An antibody Fv against a DUF4240 domain-containing protein

The target was a DUF4240 domain-containing protein from Actinomycetes, possibly a single domain of it. Its site was built from helices and loops, with aromatic side chains lying among polar and charged ones.

Target sequence: MTDDGRRDLARMRASARVWPELRCEPGPDAGFPEDVNFERRAEVLRALQHDRRPGDLELVRWLLAQEVAQCRRSWGLAEETQLAGYLLAEYRQVEDVWLQWDLKSANFDTQCGYDGLYLVAAGVTATIEFVRASEHADRDAVLAYLHNADGVPEWSEPELAAWFAARREWFPATPG

Starting antibody Fv: VH: QVQLQHSGGGLEQPGGSLRISCAASGFTLSNHNMSWVRQAPGKGLQWVSTIAGNGGSTHYADSVRGRFTVSRDTSKNMVYLQMNSLRVEDTALYYCVKLGDSEDFWGQGTLVTVSS VL: DIQMTQSPATLSVSPGETVTLSCRASQSVVNFLAWYRHKAGQAPMILVSGATTLQSGAPARFSGSGYGTEFTLTITSLQSEDFAVYYCLQHRNLPLTFGQGTKVEVK

The two are predicted to dock like this:
């Protein structure tokens, strides 16, 4: 975490007009498209890791949406992309299953490497009930994903709790 | 253009060690998962290991866990597979792979033979 | 681990025929499935990703279909280079798992 990340975070908290300065934006490179703002967003995400607040929910949603855009244009799954998903997961909002699915399905690397437990952060049963009642275009894909071969939920509430404990150790709030 | 160039490989005895490597050109490794896939003589394709993008979490098939280590050097754009405690069943053609949604990139493969 | 089962194990056909290869997953992989052609002495070549999306280097005679646990690859007007082994690969979860392969051989 750098002073620049803390400075950008403070600016973004003060005004949503700042947010587009950090949007996912392709560079001119002819090979794989690079996101010119990836590192700036990564520094903000690391600042959020150590100073997340209840009022940051919409900012964290926006930051994760930028990671989705980056992943859809490029291959890979960066640690800071996973950090964005974890920071959002800690708000425990069922409606964020859709943004988490957008990331999970964004490219090959996110499909195999991004944990499915991000989707059920608000609770396994609560998320499945919310998705089942939804009219979202991805409803059936997510329902299929959340169940195993026996037709029961892929994950349990104890597994979710253990997953959060592991994620907090991997992304500690206190610098270390 | 994207290329994955193998090096290393060869003959080793059971219980021995070998390191194989893969040089990437045409893209930067830092944000990408890289995988090793092998094919034993007369057998199908088998996933061996993956090293994730930035931060580099590593994943292994049960058959190699504890014996093989995948790593990378992003400054040299290299991926490595350190193979310890080799067994005859590790004999295979090993591919370094960038799996993707629109186009895969596969190295040419390097042969590892484990025999007495 | 998610098991991938391919059928048939071997298919004997003549050039110009249309063939269908099957791949079954032990649990839903949604559409996180790819098909590969593997000719002896060459690296595997991806044909289809996302279960149905033909890849840019793959001939138009290949098509994929399926969702969830049942998937097919269809080859119309089979050519000489299509006598090879075909694999499906799920990438829903690590470990990544391939089917055991279907060998397509000349009759």
């Amino acid at each position: 975490m750098t002073d620049d990340g803390r400075r950008d975070l403070a600016r973004m908290r003060a005004s949503a007009r700042v947010w587009p300065e950090l949007r996912c934006e392709p560079g001119p490179d002819a090979g794989f498209p690079e996101d010119v703002n990836f590192e700036r967003r990564a520094e903000v995400l690391r600042a959020l890791q150590h100073d997340r607040r209840p009022g940051d929910l919409e900012l964290v949603r926006w930051l994760l949406a930028q990671e989705v855009a980056q992943c859809r244009r490029s291959w890979g799954l960066a640690e800071e992309t996973q950090l964005a998903g974890y920071l959002l997961a800690e708000y425990r909002q069922v409606e964020d299953v859709w943004l988490q699915w957008d990331l999970k399905s964004a490219n090959f690397d996110t499909q195999c490497g991004y944990d499915g437990l991000y989707l059920v952060a608000a609770g396994v049963t609560a998320t499945i009930e919310f998705v089942r009642a939804s009219e979202h275009a991805d409803r059936d894909a997510v329902l299929a994903y959340l169940h195993n071969a026996d037709g029961v939920p892929e994950w349990s509430e104890p597994e979710l709790a253990a997953w959060f404990a592991a994620r907090r150790e991997w992304f500690p709030a206190t610098p270390g | 253009q994207v290329q994955l160039q193998h090096s290393g490989g060869g003959l080793e005895q059971p219980g021995g060690s070998l390191r194989i490597s893969c040089a990437a050109s045409g893209f930067t490794l830092s944000n990408h998962n890289m995988s090793w896939v092998r094919q034993a003589p007369g057998k199908g394709l088998q996933w061996v290991s993956t090293i994730a993008g930035n931060g580099g979490s590593t994943h292994y098939a049960d058959s190699v866990r504890g014996r093989f280590t995948v790593s990378r050097d992003t400054s040299k754009n290299m991926v490595y597979l350190q193979m310890n405690s080799l067994r005859v069943e590790d004999t295979a053609l090993y591919y370094c792979v960038k799996l993707g949604d629109s186009e895969d990139f596969w190295g040419q493969g390097t042969l590892v033979t484990v025999s007495s | 681990d998610i098991q991938m089962t391919q059928s048939p194990a071997t298919l004997s056909v003549s050039p110009g025929e249309t063939v269908t290869l099957s791949c079954r997953a032990s649990q839903s992989v949604v559409n996180f499935l790819a098909w590969y052609r593997h000719k002896a002495g060459q690296a595997p070549m991806i044909l289809v990703s996302g279960a149905t999306t033909l890849q840019s280097g793959a001939p138009a005679r290949f098509s994929g279909s399926g969702y969830g646990t049942e998937f097919t690859l269809t080859i119309t007007s089979l050519q000489s280079e299509d006598f090879a082994v075909y694999y499906c690969l799920q990438h829903r979860n690590l470990p990544l798992t391939f089917g055991q392969g279907t060998k397509v051989e000349v009759k």

Numbering runs sequentially along each chain, and heavy-chain and light-chain residues always belong to the antibody. All structures and binding effects described here were predicted by computation, not measured in a laboratory.

At the outset, the heavy chain met target Phe32, Trp75 and Asp109, the light chain met target Trp101, Cys112 and Tyr145, and both converged on target Phe108. Each trial modified the working design, the best obtained up to that point.

Trial 1 combined heavy-chain p.His32Leu and p.Leu99Phe with light-chain p.Val30Ile. The histidine had rested on target Trp75, the leucine on Phe108, and the valine on Trp101 and Tyr145. The variant was predicted to be a better binder and became the working design. These contacts persisted, and the isoleucine also reached target Ala141. A closer nonpolar fit may have helped, although no single change could be credited.

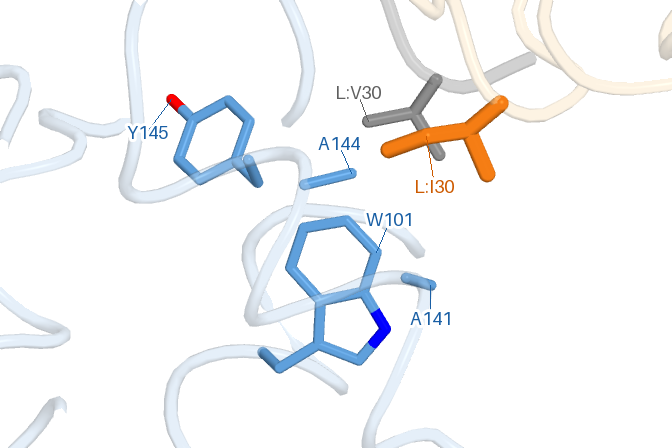
Light-chain p.Val30Ile beside target Trp101, Ala141, Ala144 and Tyr145, with the old side chain gray, the new one orange and target residues blue. Throughout, dashed lines are the polar contacts of just the one model drawn; some don't hold up in repeat predictions, and the text doesn't count them.

Trial 2 made light-chain p.Gln27Trp, p.Ile30Val and p.Leu96Ile. The glutamine had contacted target Ala149 and the isoleucine Trp101, Ala141 and Tyr145, while the leucine had grazed Phe108 and Cys112. Binding was expected to decrease sharply relative to the working design. The tryptophan found target Asn148 and Glu154, but the valine lay against Ala144 and Tyr145, away from Trp101. Poorer coverage of that aromatic patch possibly contributed.

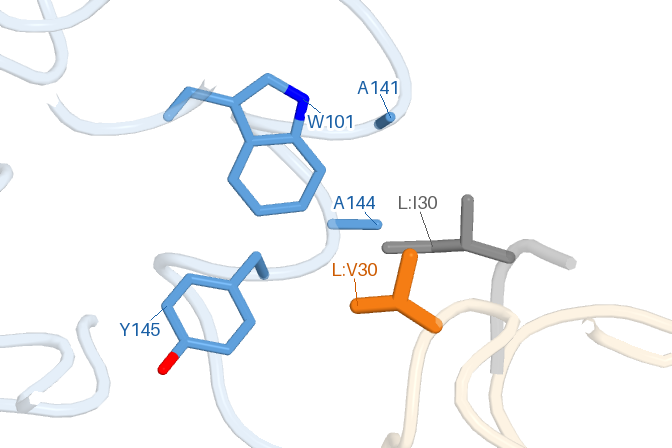
Light-chain p.Ile30Val beside target Trp101, Ala141, Ala144 and Tyr145.

Trial 3 joined heavy-chain p.Ala52Gln and p.Lys98Val to light-chain p.Phe32Thr. The alanine had lacked a steady partner, the lysine had lain on target Trp75 and formed a salt bridge with Asp109, and the phenylalanine had covered Trp101, Ser105 and Gln111. The predicted consequence was greatly weakened binding. No reliable arrangement of the complex emerged, but removal of the positive charge and of the ring were both plausible causes.

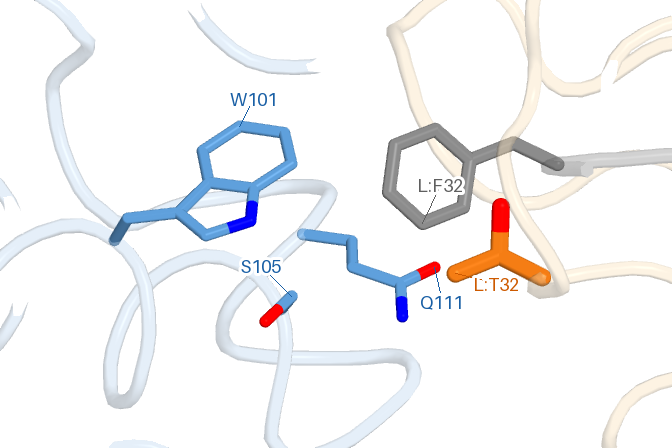
Light-chain p.Phe32Thr beside target Trp101, Ser105 and Gln111.

Trial 4 introduced heavy-chain p.Phe105Met with light-chain p.Gln27Tyr and p.Arg92Trp. The phenylalanine had touched target Trp75 and the glutamine Ala149, and the arginine had hydrogen-bonded to the backbone of Ala144, Tyr145 and His147. Set against the working design, the variant was modelled as a much weaker binder. Its placement was too uncertain to assign contacts, though tryptophan could hardly have reproduced arginine's spread of hydrogen-bond donors.

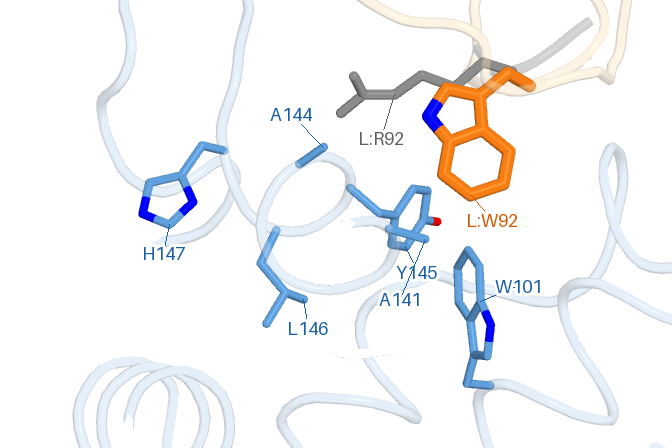
Light-chain p.Arg92Trp beside target Trp101, Ala144, Tyr145 and His147.

Trial 5 comprised heavy-chain p.Asp101Gly and light-chain p.Ser28Asn and p.Leu96Phe. The aspartate had contacted target Asn107 and Phe108, hydrogen-bonding to the latter's backbone; the serine had brushed Ala144, and the leucine Phe108 and Cys112. The result was predicted to be a far poorer binder. The new ring met target Phe108 and Cys112 more fully, the asparagine remained marginal, and the glycine only skimmed Trp75. Loss of the aspartate's contacts may have outweighed the added packing.

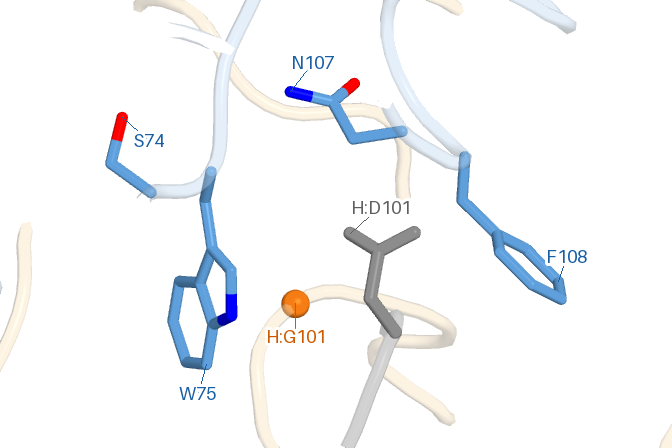
Heavy-chain p.Asp101Gly beside target Ser74, Trp75, Asn107 and Phe108.

Trial 6 altered CDR-H3 through heavy-chain p.Phe99Tyr, p.Asp101Asn and p.Phe105Met. The first two positions had engaged target Phe108, and the third Trp75. With these changes, binding was expected to fall steeply. The antibody could not be placed with confidence, so the cause remained open, but the loop appeared sensitive even to fairly conservative changes made together.

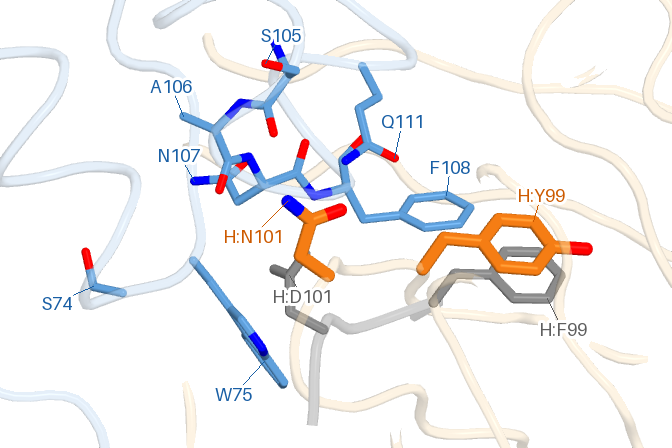
Heavy-chain p.Asp101Asn and p.Phe99Tyr, laid onto the earlier design's pose, near target Trp75, Asn107, Phe108 and Gln111.

Trial 7 made heavy-chain p.Ala52Leu alone, at a CDR-H2 position without lasting target contact. The computed consequence was strengthened binding, and the change was kept. The leucine reached target Gly113, and light-chain Leu94 settled against target Cys112. Glycine leaves its backbone exposed, and the longer nonpolar side chain probably covered surface that alanine could not reach.

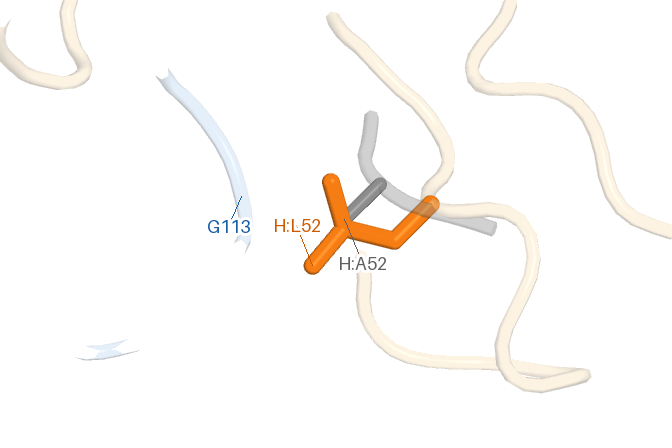
Heavy-chain p.Ala52Leu beside target Gly113.

Trial 8 tested light-chain p.Phe32Trp in CDR-L1, where the phenylalanine had lain against target Trp101, Ser105 and Gln111. The variant was predicted to be about equivalent to the working design and was not adopted. The larger ring added target Lys104 and Tyr145 to those partners, so the contacts did not explain the lack of gain.

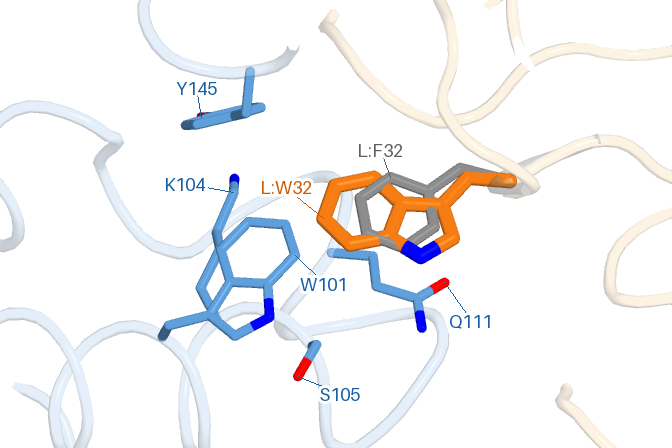
Light-chain p.Phe32Trp beside target Trp101, Lys104, Ser105, Gln111 and Tyr145.

Trial 9 introduced heavy-chain p.Ser102Glu, replacing a CDR-H3 serine with no consistent target partner. This gave a better predicted binder, which became the working design. The glutamate likewise made no steady contact, although light-chain His91 regained a backbone hydrogen bond to target Cys112 seen in the starting design. Any benefit was presumably indirect.

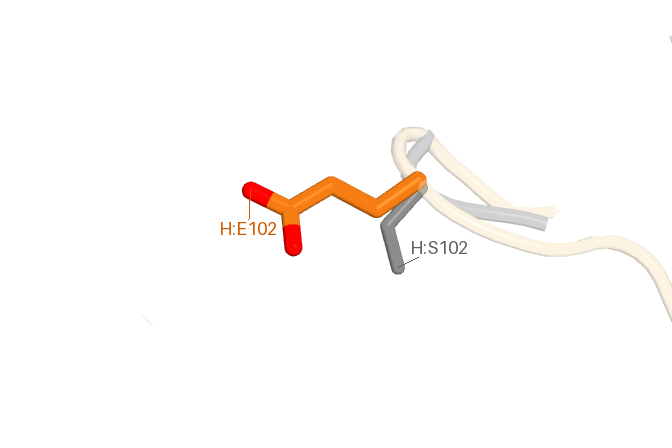
Heavy-chain p.Ser102Glu, with no target residue near enough to be drawn.

Trial 10 made heavy-chain p.Phe99Ile, replacing a ring that had rested on target Phe108. Binding was expected to decrease relative to the working design. Isoleucine still touched Phe108, but the light chain lost the His91 bond and Leu94 contact to target Cys112, and the Leu96 contact to Phe108. The flat ring probably supported this junction of the chains better than a branched aliphatic group.

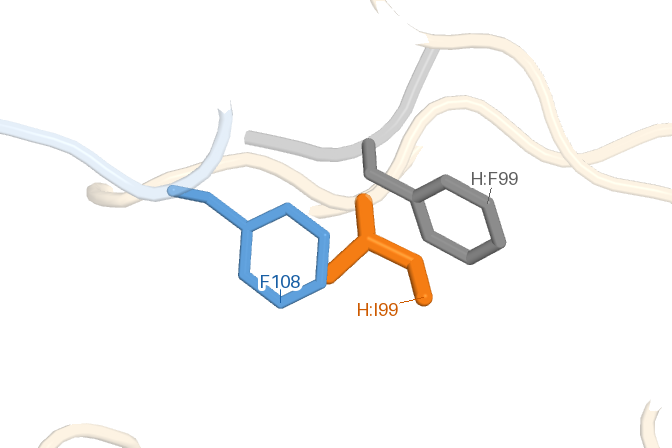
Heavy-chain p.Phe99Ile beside target Phe108.

Trial 11 combined heavy-chain p.Asn54His and p.Lys98Asn with light-chain p.Arg92Gln. The asparagine had grazed target Glu79, the lysine had engaged Trp75 and Asp109, and the arginine Tyr145 and Glu154. Greatly weakened binding was the predicted consequence. The antibody shifted: the histidine met target Gln70 and Gly76, the glutamine met Lys104 and Tyr145, and heavy-chain Asn98 had no steady partner. Losing the salt bridges to target Asp109 and Glu154 may have loosened its register.

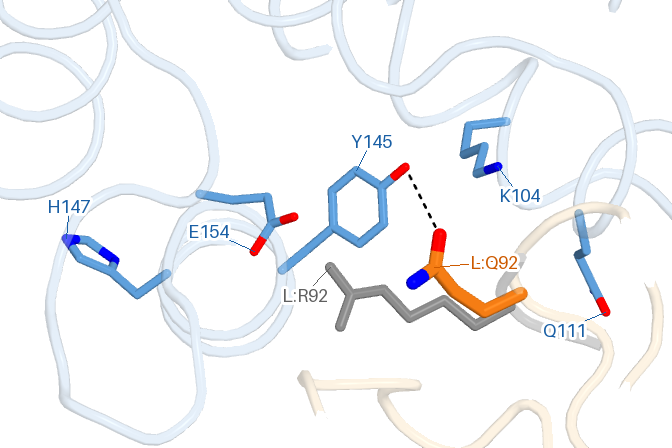
Light-chain p.Arg92Gln beside target Lys104, Gln111, Tyr145, His147 and Glu154.

Trial 12 placed light-chain p.Leu94Pro in CDR-L3, where the leucine had abutted target Cys112. Compared with the working design, the variant was computed to be a much weaker binder. Proline scarcely reached the cysteine, and the backbone bond from light-chain His91 disappeared. Its ring restricts the backbone and may have distorted the loop.

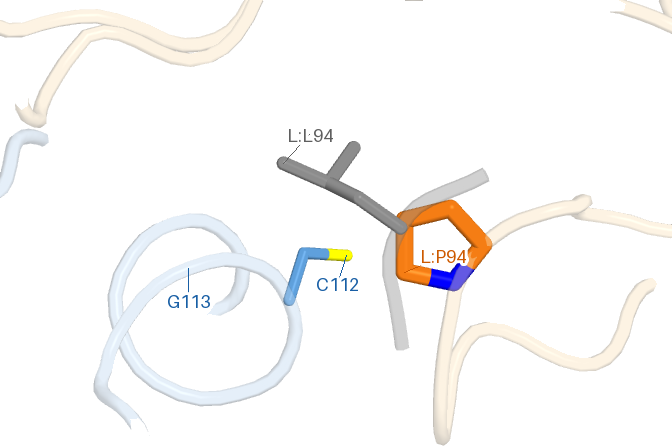
Light-chain p.Leu94Pro beside target Cys112 and Gly113.

Trial 13 repeated light-chain p.Phe32Trp, now alongside heavy-chain Glu102; the phenylalanine had still touched target Trp101, Ser105 and Gln111. The variant was predicted to be on par with the working design, which was retained. Tryptophan again extended to target Lys104 and Tyr145, suggesting that either ring fitted.

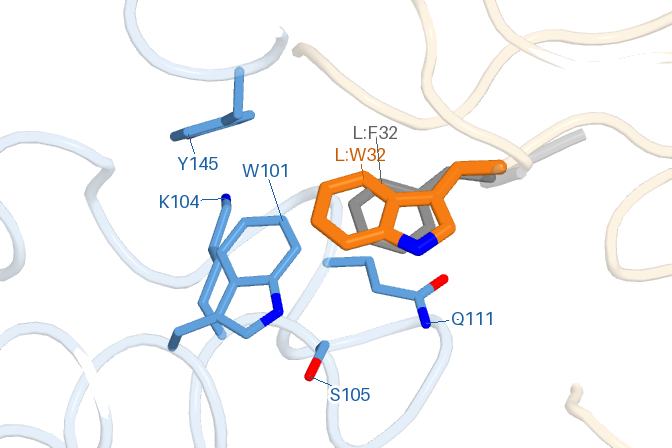
Light-chain p.Phe32Trp among target Trp101, Lys104, Ser105, Gln111 and Tyr145.

Trial 14 brought together heavy-chain p.Asn33Ala and p.Glu103Gly and light-chain p.Phe32Trp. The asparagine had hydrogen-bonded with target Asp109, the glutamate had skimmed Trp75, and the phenylalanine had covered Trp101, Ser105 and Gln111. Binding was expected to increase, and all three changes entered the working design. Alanine gave up the side-chain hydrogen bond but kept the backbone bond and packing with target Asp109. Tryptophan made its wider contacts, while light-chain Ile30 left target Ala141. Since tryptophan alone had been neutral, the gain probably involved the heavy-chain changes or the combination, perhaps through less crowding of negative charge in CDR-H3.

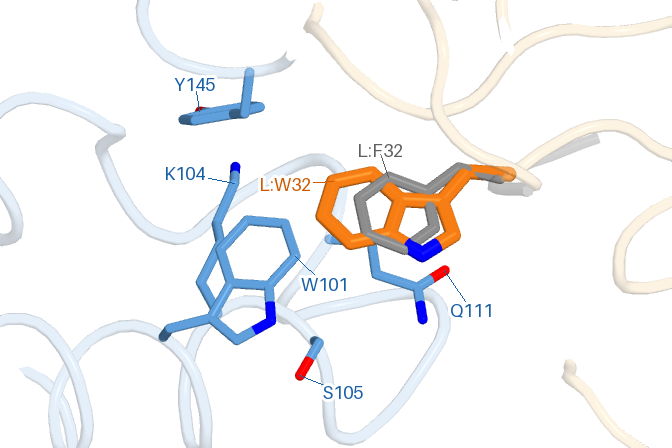
Light-chain p.Phe32Trp with target Trp101, Lys104, Ser105, Gln111 and Tyr145.

Trial 15 made light-chain p.Leu89Trp, at a CDR-L3 leucine that had bordered target Phe108. The modelled consequence was severely weakened binding. Tryptophan made no lasting target contact, and light-chain His91 lost its bond to target Cys112. The indole was probably too bulky for the space around Phe108.

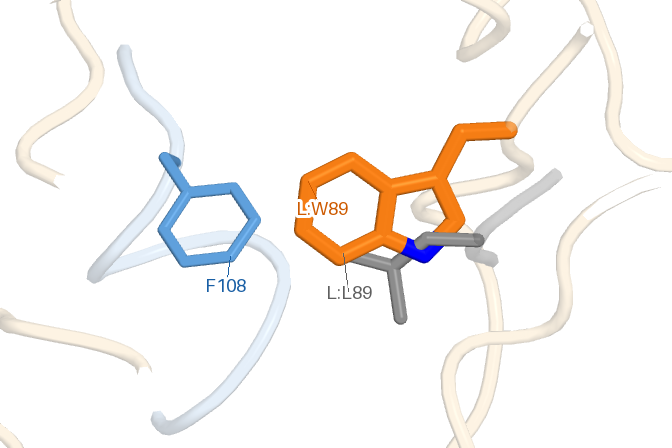
Light-chain p.Leu89Trp beside target Phe108.

Trial 16 comprised heavy-chain p.Phe27Asn and p.Asp101Leu with light-chain p.Leu96Tyr. The phenylalanine had contacted target Phe32, the aspartate Asn107 and Phe108, and the leucine Phe108 and Cys112. Against the working design, the variant was a weaker predicted binder. The tyrosine kept its position's partners, but the asparagine lost target Phe32, and the new leucine, though reaching Gln111, could not hydrogen-bond to Phe108. These losses, with looser light-chain contact at target Cys112, probably outweighed gains elsewhere.

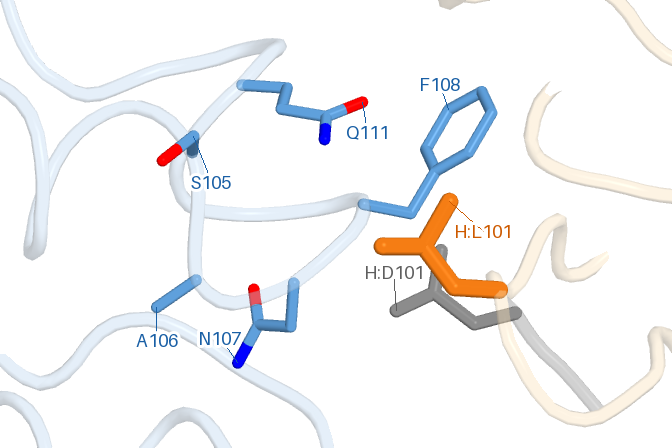
Heavy-chain p.Asp101Leu beside target Ser105, Ala106, Asn107, Phe108 and Gln111.

Trial 17 combined heavy-chain p.Leu52Ser and p.Lys98Glu with light-chain p.Arg92Ser. The leucine had covered target Gly113, the lysine had engaged Trp75 and Asp109, and the arginine Tyr145. Binding was expected to drop far below that of the working design. Both serines lost those partners, the heavy-chain one grazing target Leu77 and the light-chain one bonding through its backbone to Lys104. The glutamate lay close to target Asp109, so repulsion probably replaced the salt bridge.

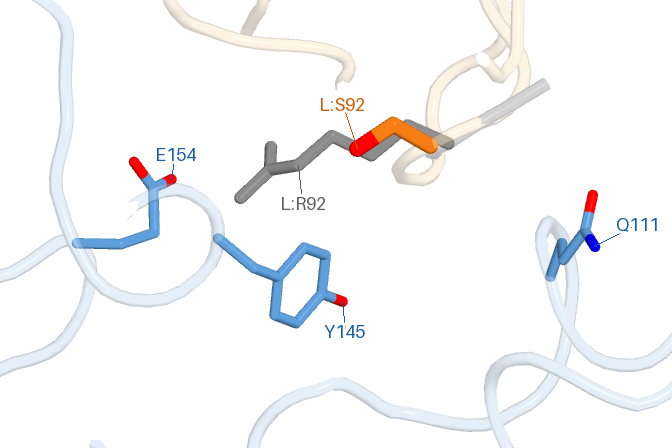
Light-chain p.Arg92Ser beside target Gln111, Tyr145 and Glu154.

The best design overall came from trial 14. It carried heavy-chain p.His32Leu, p.Asn33Ala, p.Ala52Leu, p.Leu99Phe, p.Ser102Glu and p.Glu103Gly, with light-chain p.Val30Ile and p.Phe32Trp. It was predicted to bind far better than the starting design, through a confidently modelled interface.

Final sequence: VH: QVQLQHSGGGLEQPGGSLRISCAASGFTLSNLAMSWVRQAPGKGLQWVSTILGNGGSTHYADSVRGRFTVSRDTSKNMVYLQMNSLRVEDTALYYCVKFGDEGDFWGQGTLVTVSS VL: DIQMTQSPATLSVSPGETVTLSCRASQSVINWLAWYRHKAGQAPMILVSGATTLQSGAPARFSGSGYGTEFTLTITSLQSEDFAVYYCLQHRNLPLTFGQGTKVEVK

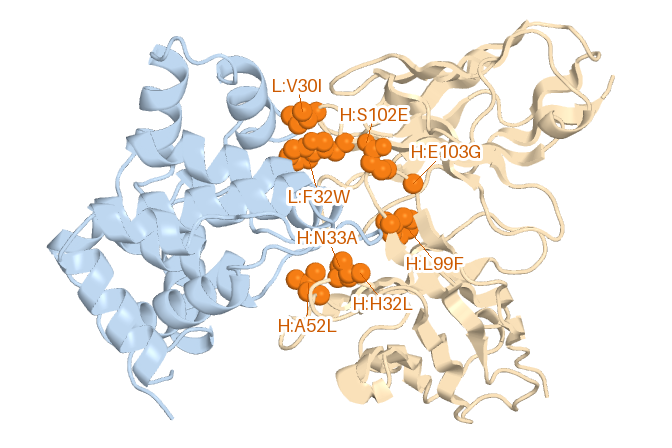
The whole final complex, with the target pale blue, the antibody pale orange and side chains that differ from the start as orange spheres.

The predictions favored a snug enclosure of target Phe108 and Cys112, formed by heavy-chain Phe99 and light-chain Leu89, His91, Leu94 and Leu96. Around it they favored polar anchors: heavy-chain Lys98 opposite target Asp109, heavy-chain Asp101 at the backbone of target Phe108, and light-chain Arg92 at that of target Tyr145. Every variant lacking one of these anchors fared worse, although none was changed in isolation.

Farther out, the favored design set heavy-chain Leu52 over target Gly113, and nonpolar heavy-chain Phe27, Leu32 and Phe105 against the patch of target Phe32 and Trp75. Light-chain Ile30 and either phenylalanine or tryptophan at light-chain position 32 suited the surface around target Trp101 and Tyr145, while heavy-chain Glu102 helped without steady contact. The predictions disfavored isoleucine at heavy-chain position 99, tryptophan's bulk at light-chain position 89, proline at light-chain position 94 and, less certainly, an acidic side chain facing target Asp109.